A glutamate on one helix of the target, the protein FliT, is the most distinctive residue of this site: in the starting model, arginines from an antibody Fv converge on it, even though the target has an arginine of its own one turn away. Every structure and outcome here is computed by structure prediction, and none has been measured at the bench.

The target sequence: MATLEKQLYDANRAREVLENEVFIQVWADVEQELTKAWQESPARDVEGREKIFLTLQMLRKLHKAIQSTLDSGKLAEKELQHKKTLADRARGIWPQ

The starting Fv: VH: EVQLVESGGGLVQPGGSLRLSCAASGFKFENITMNWVRQAPGKGLEWVGFIRTKLAGGTTEYSTSVKGRFTISRDNSKNTLYLQMNSLRAEDTAVYYCARRGNNGSFDFWGQGTLVTVSS VL: DIQMTQSPSSLSASVGDRVTITCRASSSLGPPHWYQQKPGKAPKLLIYDTSSLQSGVPSRFSGSGSGTDYTLTISSLQPEDFATYYCQQHYVEDFTFGQGTKLEIK

Here is the predicted structure of the unmutated complex.
């Protein structure tokens, strides 16, 4: 089980990937190229069309994994802020 | 060149609603996380919320001061960012800026702002 | 909750002076950014990632710091540097601006 700090670090790295302009553009280009290749392929080339579809499916799985890493860190960020608030309250109450 | 132009500000009564628009040009709008930032008269900057790119889930987040009352949306075909403001309060009186966000979290380009005044 | 505390809240200085504005973050999650705002205008990014100058920003501006303590320095103050300066921090979903430092030129 990863620590909250590790989860938050990984989430920020995932965010940097998903919000990177070059990554976004390259992802769109690759997806468009595969979609075009499928649309232009002969209907009788069942094996070739299936390979294109599976490749697109793998791209979606890769994207989902990165997105899931970002999403898990949103909760970790809130938990770390909560822990800090409790620590600040304990310090403020006691030394006074 | 990058341009962001806000519009839709005005005078509104408490409890009312208003919709702001931000027209973007000079960059690939759909590839950029967009933000709203506001500044009450004579006060500092306050982040309002953002809307991420489609690849990052198209998700929105809001400051606690506006969550549940404000909604950010975008229309990538029109290169336009929106802020729907409901249940407006006097403390929502501010100049509202749209800003684009770089990957490092900085706001590298800002619009000129549009004034929203919430008053009886 | 990330908080950014700037000091001083205001200061006056003469043209040619070296001025320093400080910003303290409540946590050291991400490198801060600095903005200049002139009256009636939108903020302008000056420095990103603690010390990197934004394109078009004069070299008299510099940033430094680490951990939770950061500074913006103007090495030789010019008349056009009259403005309010903000620091800002971001990490994942948290955005916080400092309260601002108003710089007045004597």
């Amino acid at each position: 089980m990863a620590t909250l700090e590790k989860q938050l670090y990984d989430a920020n790295r995932a965010r940097e990937v998903l919000e990177n302009e070059v990554f976004i553009q390259v992802w769109a280009d690759v997806e468009q190229e595969l979609t075009k290749a499928w649309q232009e392929s002969p209907a009788r080339d069942v094996e070739g069309r299936e390979k294109i579809f599976l490749t697109l499916q793998m791209l979606r799985k890769l994207h989902k994994a990165i997105q899931s890493t970002l999403d898990s860190g949103k909760l970790a960020e809130k938990e770390l802020q909560h822990k800090k608030t409790l620590a600040d309250r304990a310090r403020g109450i006691w030394p006074q | 060149e990058v341009q962001l132009v806000e519009s839709g500000g005005g005078l509104v009564q408490p409890g009312g609603s208003l919709r702001l628009s931000c027209a973007a040009s000079g960059f690939k709008f759909e590839n950029i996380t967009m933000n709203w930032v506001r500044q009450a008269p004579g006060k500092g900057l306050e982040w309002v919320g953002f809307i991420r790119t489609k690849l990052a889930g198209g998700t929105t987040e809001y400051s606690t001061s506006v969550k549940g009352r404000f909604t950010i949306s975008r229309d990538n075909s029109k290169n336009t960012l929106y802020l729907q403001m409901n249940s407006l309060r006097a403390e929502d009186t501010a100049v509202y800026y749209c800003a684009r966000r770089g990957n490092n979290g900085s706001f590298d380009f800002w619009g000129q702002g549009t004034l929203v005044t919430v008053s009886s | 909750d990330i908080q950014m505390t700037q000091s001083p809240s205001s200061l006056s200085a003469s043209v040619g002076d070296r001025v320093t504005i400080t910003c303290r973050a409540s946590s050291s999650l991400g490198p801060p950014h600095w903005y200049q705002q002139k009256p009636g205008k939108a903020p302008k990014l000056l420095i990103y990632d603690t010390s990197s100058l934004q394109s078009g920003v004069p070299s008299r501006f510099s940033g430094s710091g680490s951990g939770t303590d950061y500074t913006l320095t103007i090495s030789s103050l010019q008349p056009e540097d009259f403005a309010t300066y903000y620091c800002q921090q971001h990490y994942v979903e948290d955005f916080t601006f400092g309260q601002g430092t108003k710089l007045e030129i004597k």

Numbering runs sequentially along each chain and follows no antibody scheme. Binder residues are marked heavy or light, and all others belong to the target.

The glutamate is E19, which forms salt bridges with heavy R52 and heavy R101 and a hydrogen bond with heavy T33, with R15 close by. To one side, CDR-H2 lies against a largely hydrophobic patch of L18, F23, I24, W27 and H63. To the other, the light chain meets L8, N12, K74 and Q81. Each round is compared with the parent sequence, the best design up to that point.

The first round, light V92T, comes out far behind in the prediction. The CDR-L3 valine rests against L8 and N12, whereas the threonine variant yields no reliable pose. Threonine has nearly the same shape but trades a methyl for a hydroxyl, so the likely cost is a polar group placed against the leucine.

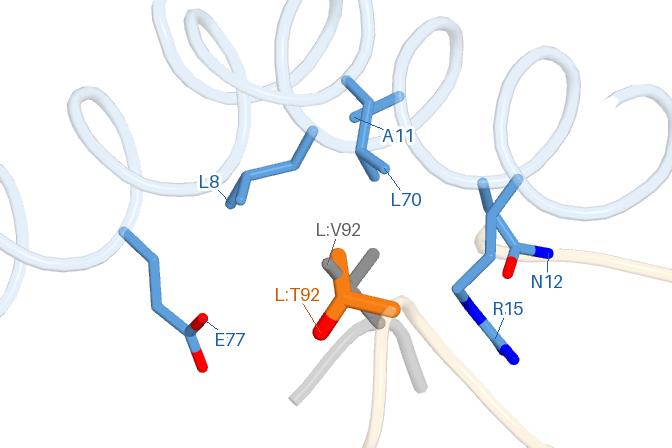
Light V92T near target L8, A11 and N12, with the old side chain gray, the new one orange and target residues blue. Only one of the repeated predictions is pictured each time, with dashes for its possible hydrogen bonds; only those that persist from model to model count as bonds in the text.

Round 2 tries heavy A56L, which is predicted to be very harmful. The alanine in CDR-H2 touches L18, and with leucine there the model cannot place the binder with confidence. Crowding is conceivable on this parent, but there are no contacts to show it.

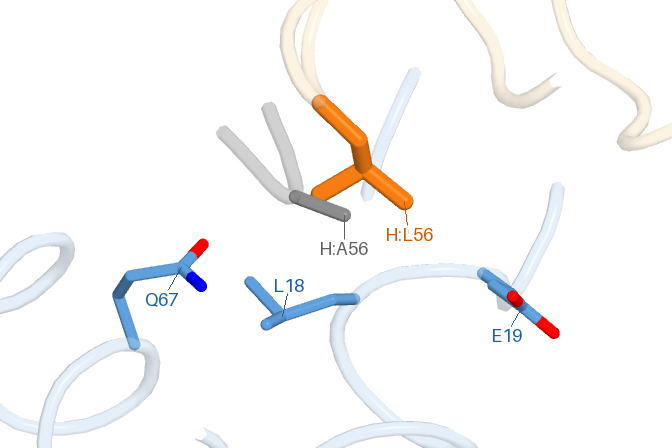
Heavy A56L beside target L18, E19 and Q67.

Heavy L55S, heavy R101H and light Y91N together fall far behind in round 3. In the parent, heavy L55 lies against F23, I24, W27 and H63, heavy R101 pairs with E19, and light Y91 covers L8 and N12. The substitutions remove nonpolar surface at both ends and most of a positive charge in the middle. No dependable pose results, and the blame cannot be divided.

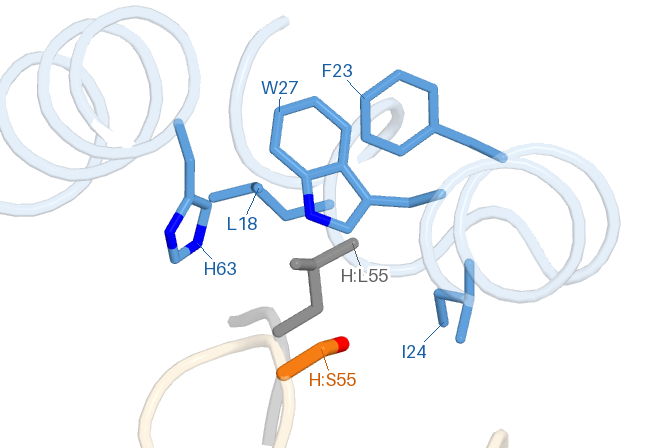
Heavy L55S, laid onto the earlier design's pose, among target L18, F23, I24, W27 and H63.

Round 4 pairs heavy N31T with light Y91L, and the prediction puts it far behind. The asparagine touches I24 and hydrogen-bonds to Q25, a partner the shorter threonine may not reach, while leucine lacks the flat ring that tyrosine lays against L8 and N12. The complex is too uncertain to tell which matters.

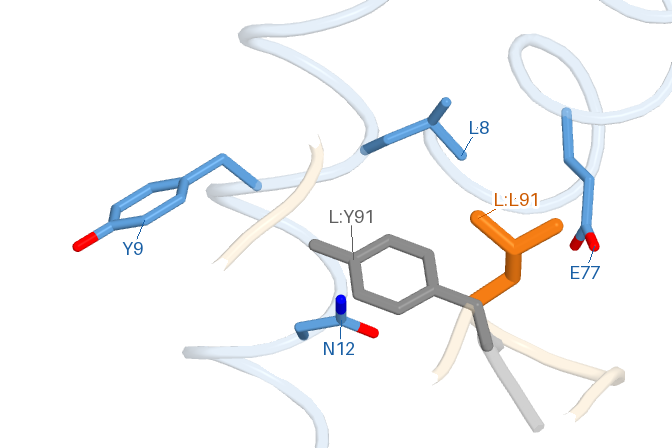
Light Y91L near target L8, Y9, N12 and E77.

Heavy L55F, in round 5, comes out far ahead in the prediction. Phenylalanine keeps the leucine's contacts with F23, I24, W27 and H63, retains the backbone hydrogen bond to H63, and also reaches L18. A broad nonpolar ring probably fills this aromatic-rich patch more completely. Elsewhere, light H90 gains a hydrogen bond to R15 and heavy T53 leaves I24. This variant becomes the parent sequence.

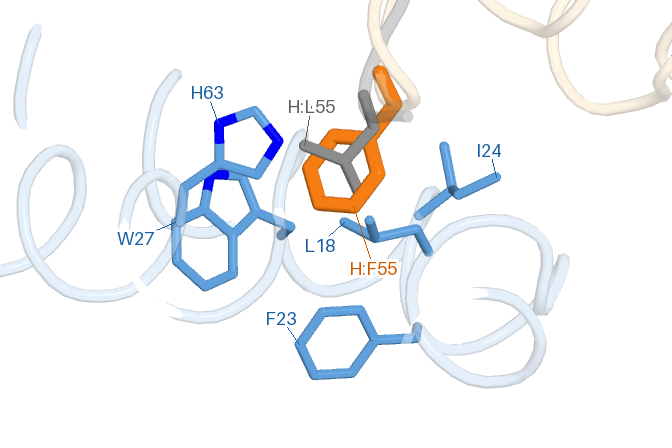
Heavy L55F against target L18, F23, I24, W27 and H63.

In round 6, light E93T is predicted to be harmless but no better. Like the glutamate, threonine touches K74, and it adds side-chain and backbone hydrogen bonds to E77. A neutral hydroxyl is a reasonable partner for that acid, but the bond from light H90 to R15 disappears and heavy R52 sits close to the like charge of K74. These changes may cancel, and the parent stays.

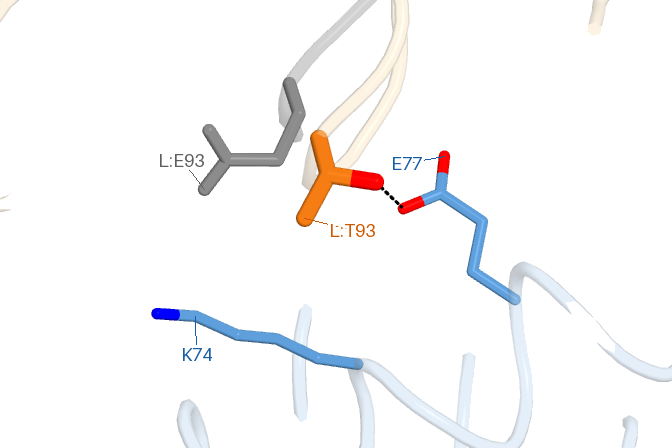
Light E93T beside target K74 and E77.

Round 7 brings heavy T33I, with a large predicted setback. Isoleucine touches E19 but cannot hydrogen-bond to it as threonine does. The salt bridge from heavy R52 to E19 also goes, along with the backbone bond from heavy N103 to R15 and the contact of light V92 with N12. The added bulk may disturb the polar network around the glutamate.

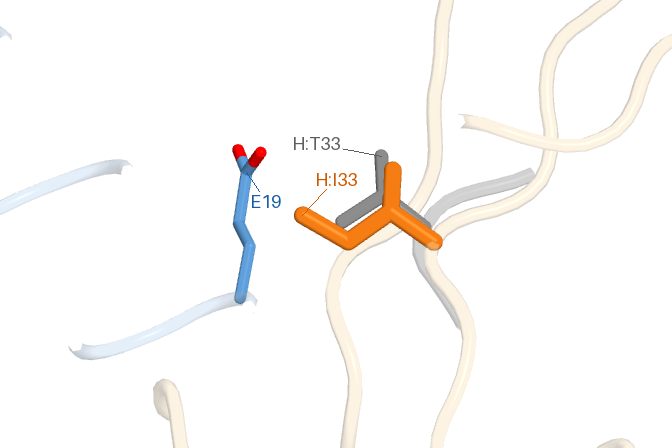
Heavy T33I next to target E19.

At the same position, heavy T33R comes out far behind in round 8. The threonine's bond to E19 gives way to a model with no trustworthy pose. Arginine might seem a natural partner for glutamate, but heavy R52, heavy R101 and the target's R15 are already close, and another long cation probably finds too little room and too much like charge.

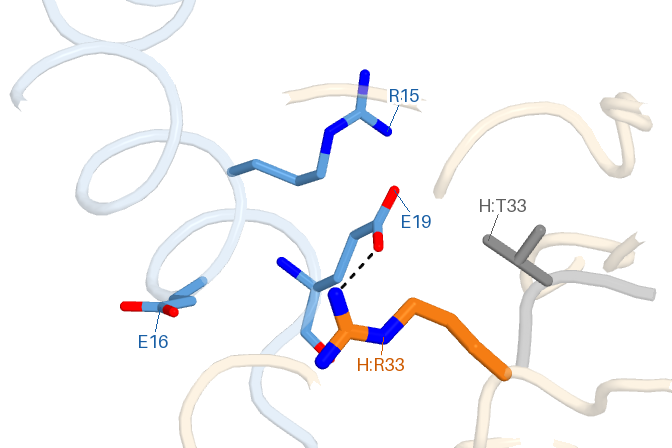
Heavy T33R near target R15, E16 and E19.

Round 9 combines heavy I32F and heavy N103S, and the pair is predicted to be helpful. Phenylalanine takes over the contact with E21, offering a wider face to that side chain. In CDR-H3, serine gives up the asparagine's hydrogen bond to the E16 backbone but keeps its backbone bond to R15 and nestles against E16, E19 and N20. Heavy N31 now reaches E21, and heavy T53 returns to I24. A closer fit may explain the gain, though neither substitution can claim it alone. Both enter the parent sequence.

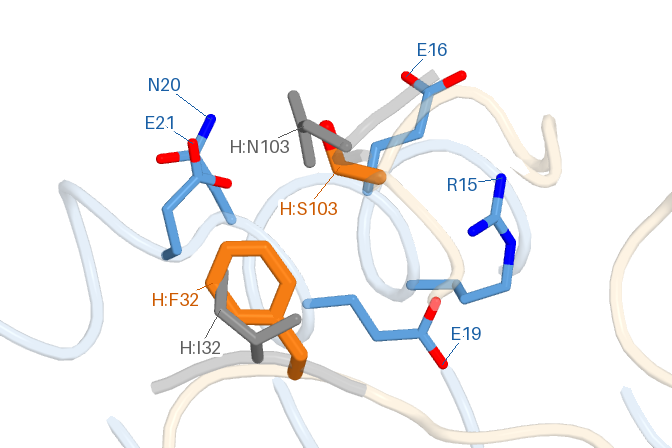
Heavy N103S and heavy I32F along target R15, E16, E19, N20 and E21.

Heavy S103A, light V92W and light E93Y, in round 10, land far behind in the prediction. Alanine holds on to R15 and E16 but loses the serine's contacts with E19 and N20. Tryptophan extends the valine's reach from L8, A11 and N12 to G73 and E77. Tyrosine touches K74 and E77 but lacks the backbone bond to E77 that the glutamate makes in this parent. The larger rings and a new salt bridge from heavy E61 to K74 do not rescue the design, perhaps because polar fit matters more here than coverage.

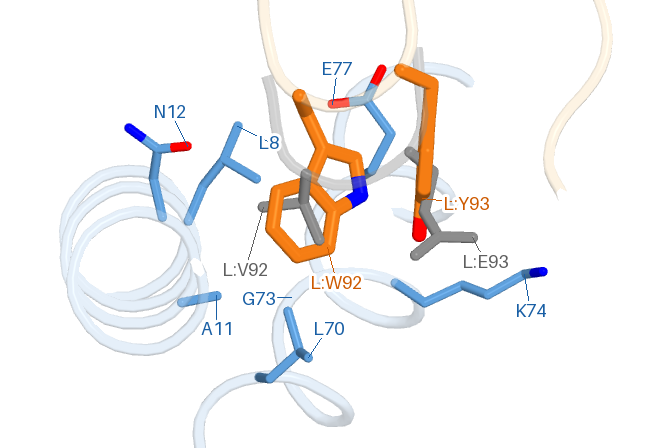
Light V92W and light E93Y among target L8, A11, N12, G73, K74 and E77.

Round 11 makes heavy F55G and light V92I, predicted to be very harmful together. No convincing complex forms. Glycine removes the whole side chain from the hydrophobic patch, which seems the likelier cause, although isoleucine's extra carbon near L8, A11 and N12 is not tested separately.

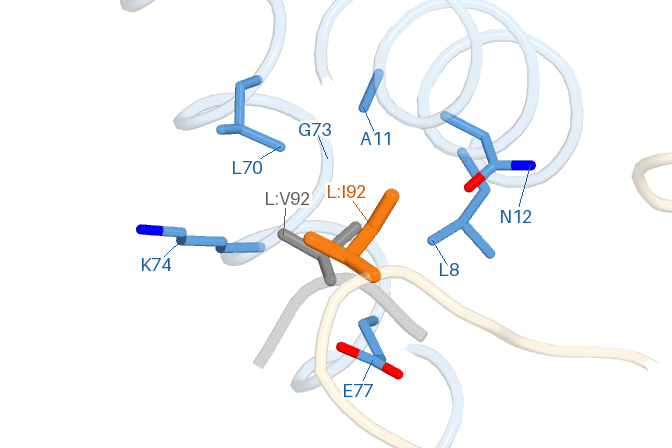
Light V92I near target L8, A11 and N12.

With heavy F55S, heavy A56L and light Y91F, round 12 trails the parent by a wide predicted margin. Serine only grazes I24 and H63, leaving the patch largely uncovered. Leucine touches L18 as alanine does, and light F91 meets E77 instead of L8 and N12. Light E93 gains a salt bridge to K74, but heavy R52 loses its own to E19. The missing ring at heavy 55 is again a plausible main cost.

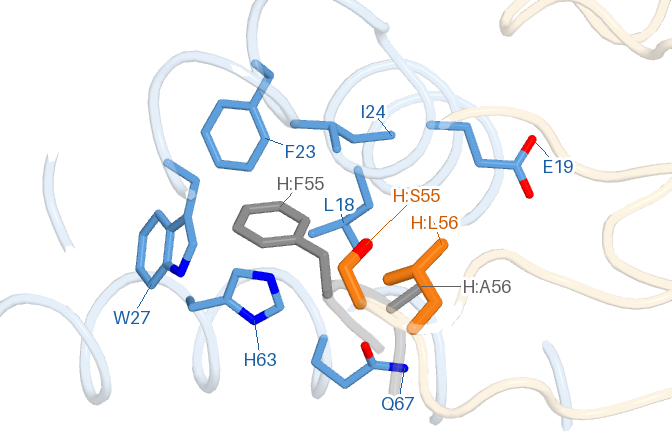
Heavy F55S and heavy A56L facing target L18, F23, I24, W27 and H63.

Round 13 introduces heavy F32N and heavy T53Y, and comes out far behind. Asparagine loses the phenylalanine's steady contact with E21. Tyrosine keeps I24, touches L18, and hydrogen-bonds to H63 and the L18 backbone. However, the binder shifts: heavy F55 leaves L18 and reaches E31, and heavy R52 loses its salt bridge to E19. The tyrosine may be competing for space that heavy F55 already uses well.

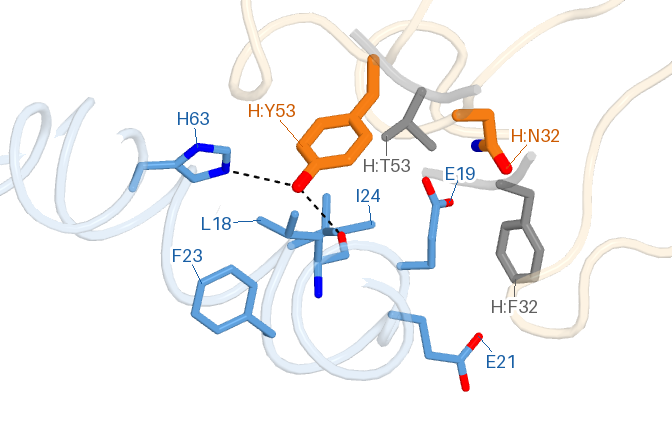
Heavy T53Y and heavy F32N near target L18, E21, I24 and H63.

For heavy F55Y with light Y91V, in round 14, the prediction is a steep decline. Tyrosine keeps I24 and the backbone bond to H63 but no longer lies against L18, F23 or W27, which suggests that the patch accommodates its hydroxyl poorly. Light V91 retains L8 and loses N12, and light V92 slips off A11, so the light chain may share the cost.

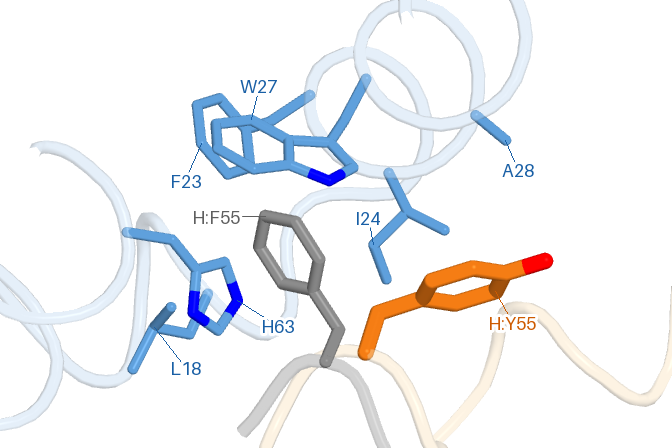
Heavy F55Y beside target L18, F23, I24, W27 and H63.

Round 15 revisits heavy A56L on the current parent, where it comes out about level. Leucine touches L18 just as alanine does. Light E93 gains a salt bridge to K74, while heavy R52 loses its bridge to E19 and light V92 leaves L8 and N12. The contrast with round 2 suggests that the stronger predicted interface can absorb a substitution the starting one cannot. Alanine stays.

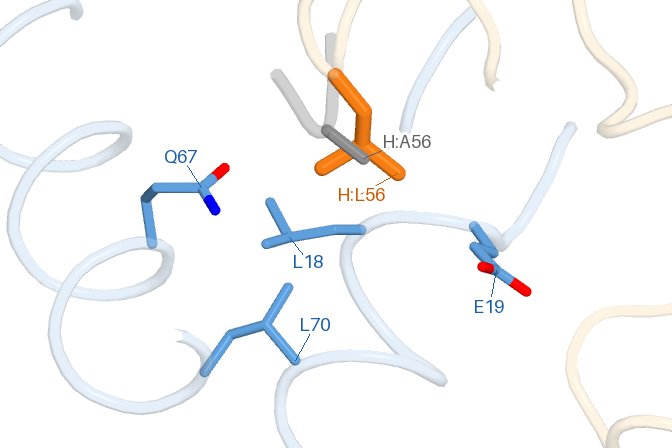
Heavy A56L near target L18, E19, Q67 and L70.

Heavy T33V is predicted to be harmless in round 16, with no gain. Valine replaces the hydrogen bond to E19 with a simple contact, and the salt bridges there survive. Heavy A56 leaves L18, and light E93 pairs with K74 while approaching the like charge of E77. Since valine matches threonine in size and isoleucine and arginine are larger, size seems to matter more than the hydroxyl, although the parents differ. Threonine is kept.

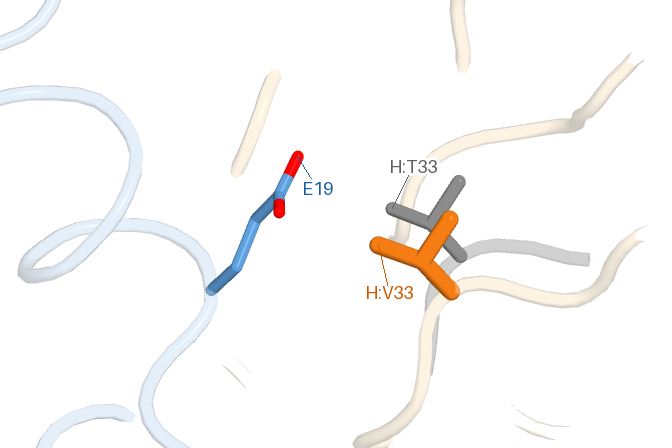
Heavy T33V next to target E19.

Round 17 joins light G30T, light E93T and light F95W, which come out ahead in the prediction. Light T30 brushes N12, where glycine has no steady contact. Light T93 keeps K74 and the backbone bond to E77, and adds a side-chain hydrogen bond to that acid. Light W95 reaches R15, as phenylalanine does not, and an indole ring is a good partner for arginine. Light L29 also picks up L8. Light E93T alone is neutral on an earlier parent, so the gain may come from the other substitutions or from the combination. All three are carried forward.

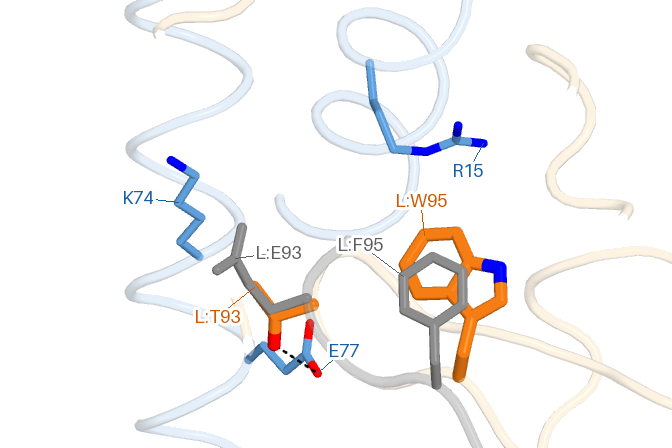
Light E93T and light F95W with target R15, K74 and E77.

This is the best design overall, far ahead of the start and with a confidently predicted interface. It carries heavy I32F, L55F and N103S, and light G30T, E93T and F95W.

Its sequence: VH: EVQLVESGGGLVQPGGSLRLSCAASGFKFENFTMNWVRQAPGKGLEWVGFIRTKFAGGTTEYSTSVKGRFTISRDNSKNTLYLQMNSLRAEDTAVYYCARRGSNGSFDFWGQGTLVTVSS VL: DIQMTQSPSSLSASVGDRVTITCRASSSLTPPHWYQQKPGKAPKLLIYDTSSLQSGVPSRFSGSGSGTDYTLTISSLQPEDFATYYCQQHYVTDWTFGQGTKLEIK

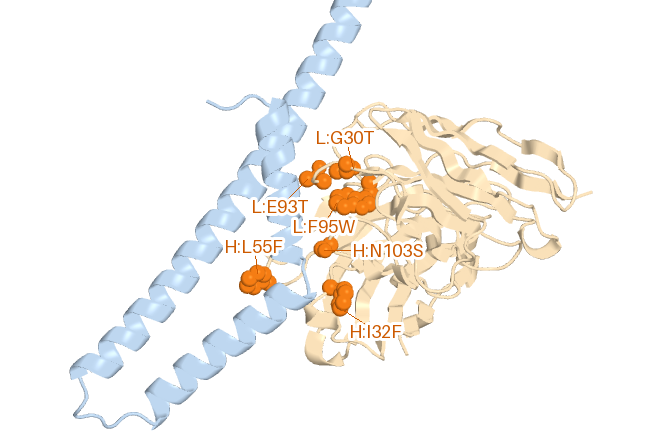
The whole final complex, with the target pale blue, the binder pale orange and side chains that differ from the start as orange spheres.

The predictions most clearly favor phenylalanine at heavy 55, spanning L18, F23, I24, W27 and H63. It does much better than leucine, and designs with serine, glycine or tyrosine there all fare badly, though always with other substitutions present. Its neighbors are best left compact, with threonine at heavy 53 and alanine at heavy 56.

Around E19, the predictions favor keeping heavy R52 and heavy R101, with a side chain no larger than threonine or valine at heavy 33. Heavy F32 against E21 and heavy S103 against E16 and N20 are supported as a pair, while heavy K28 and heavy N31 hydrogen-bond to Q25.

On the light chain, the favored arrangement keeps Y91 and V92 and adds, as a group, threonine at 30, threonine at 93 facing E77 and tryptophan at 95 against R15. The changes the predictions discourage are a hydroxyl at light 92, extra bulk or positive charge at heavy 33, and anything that draws the heavy 55 ring off its hydrophobic patch.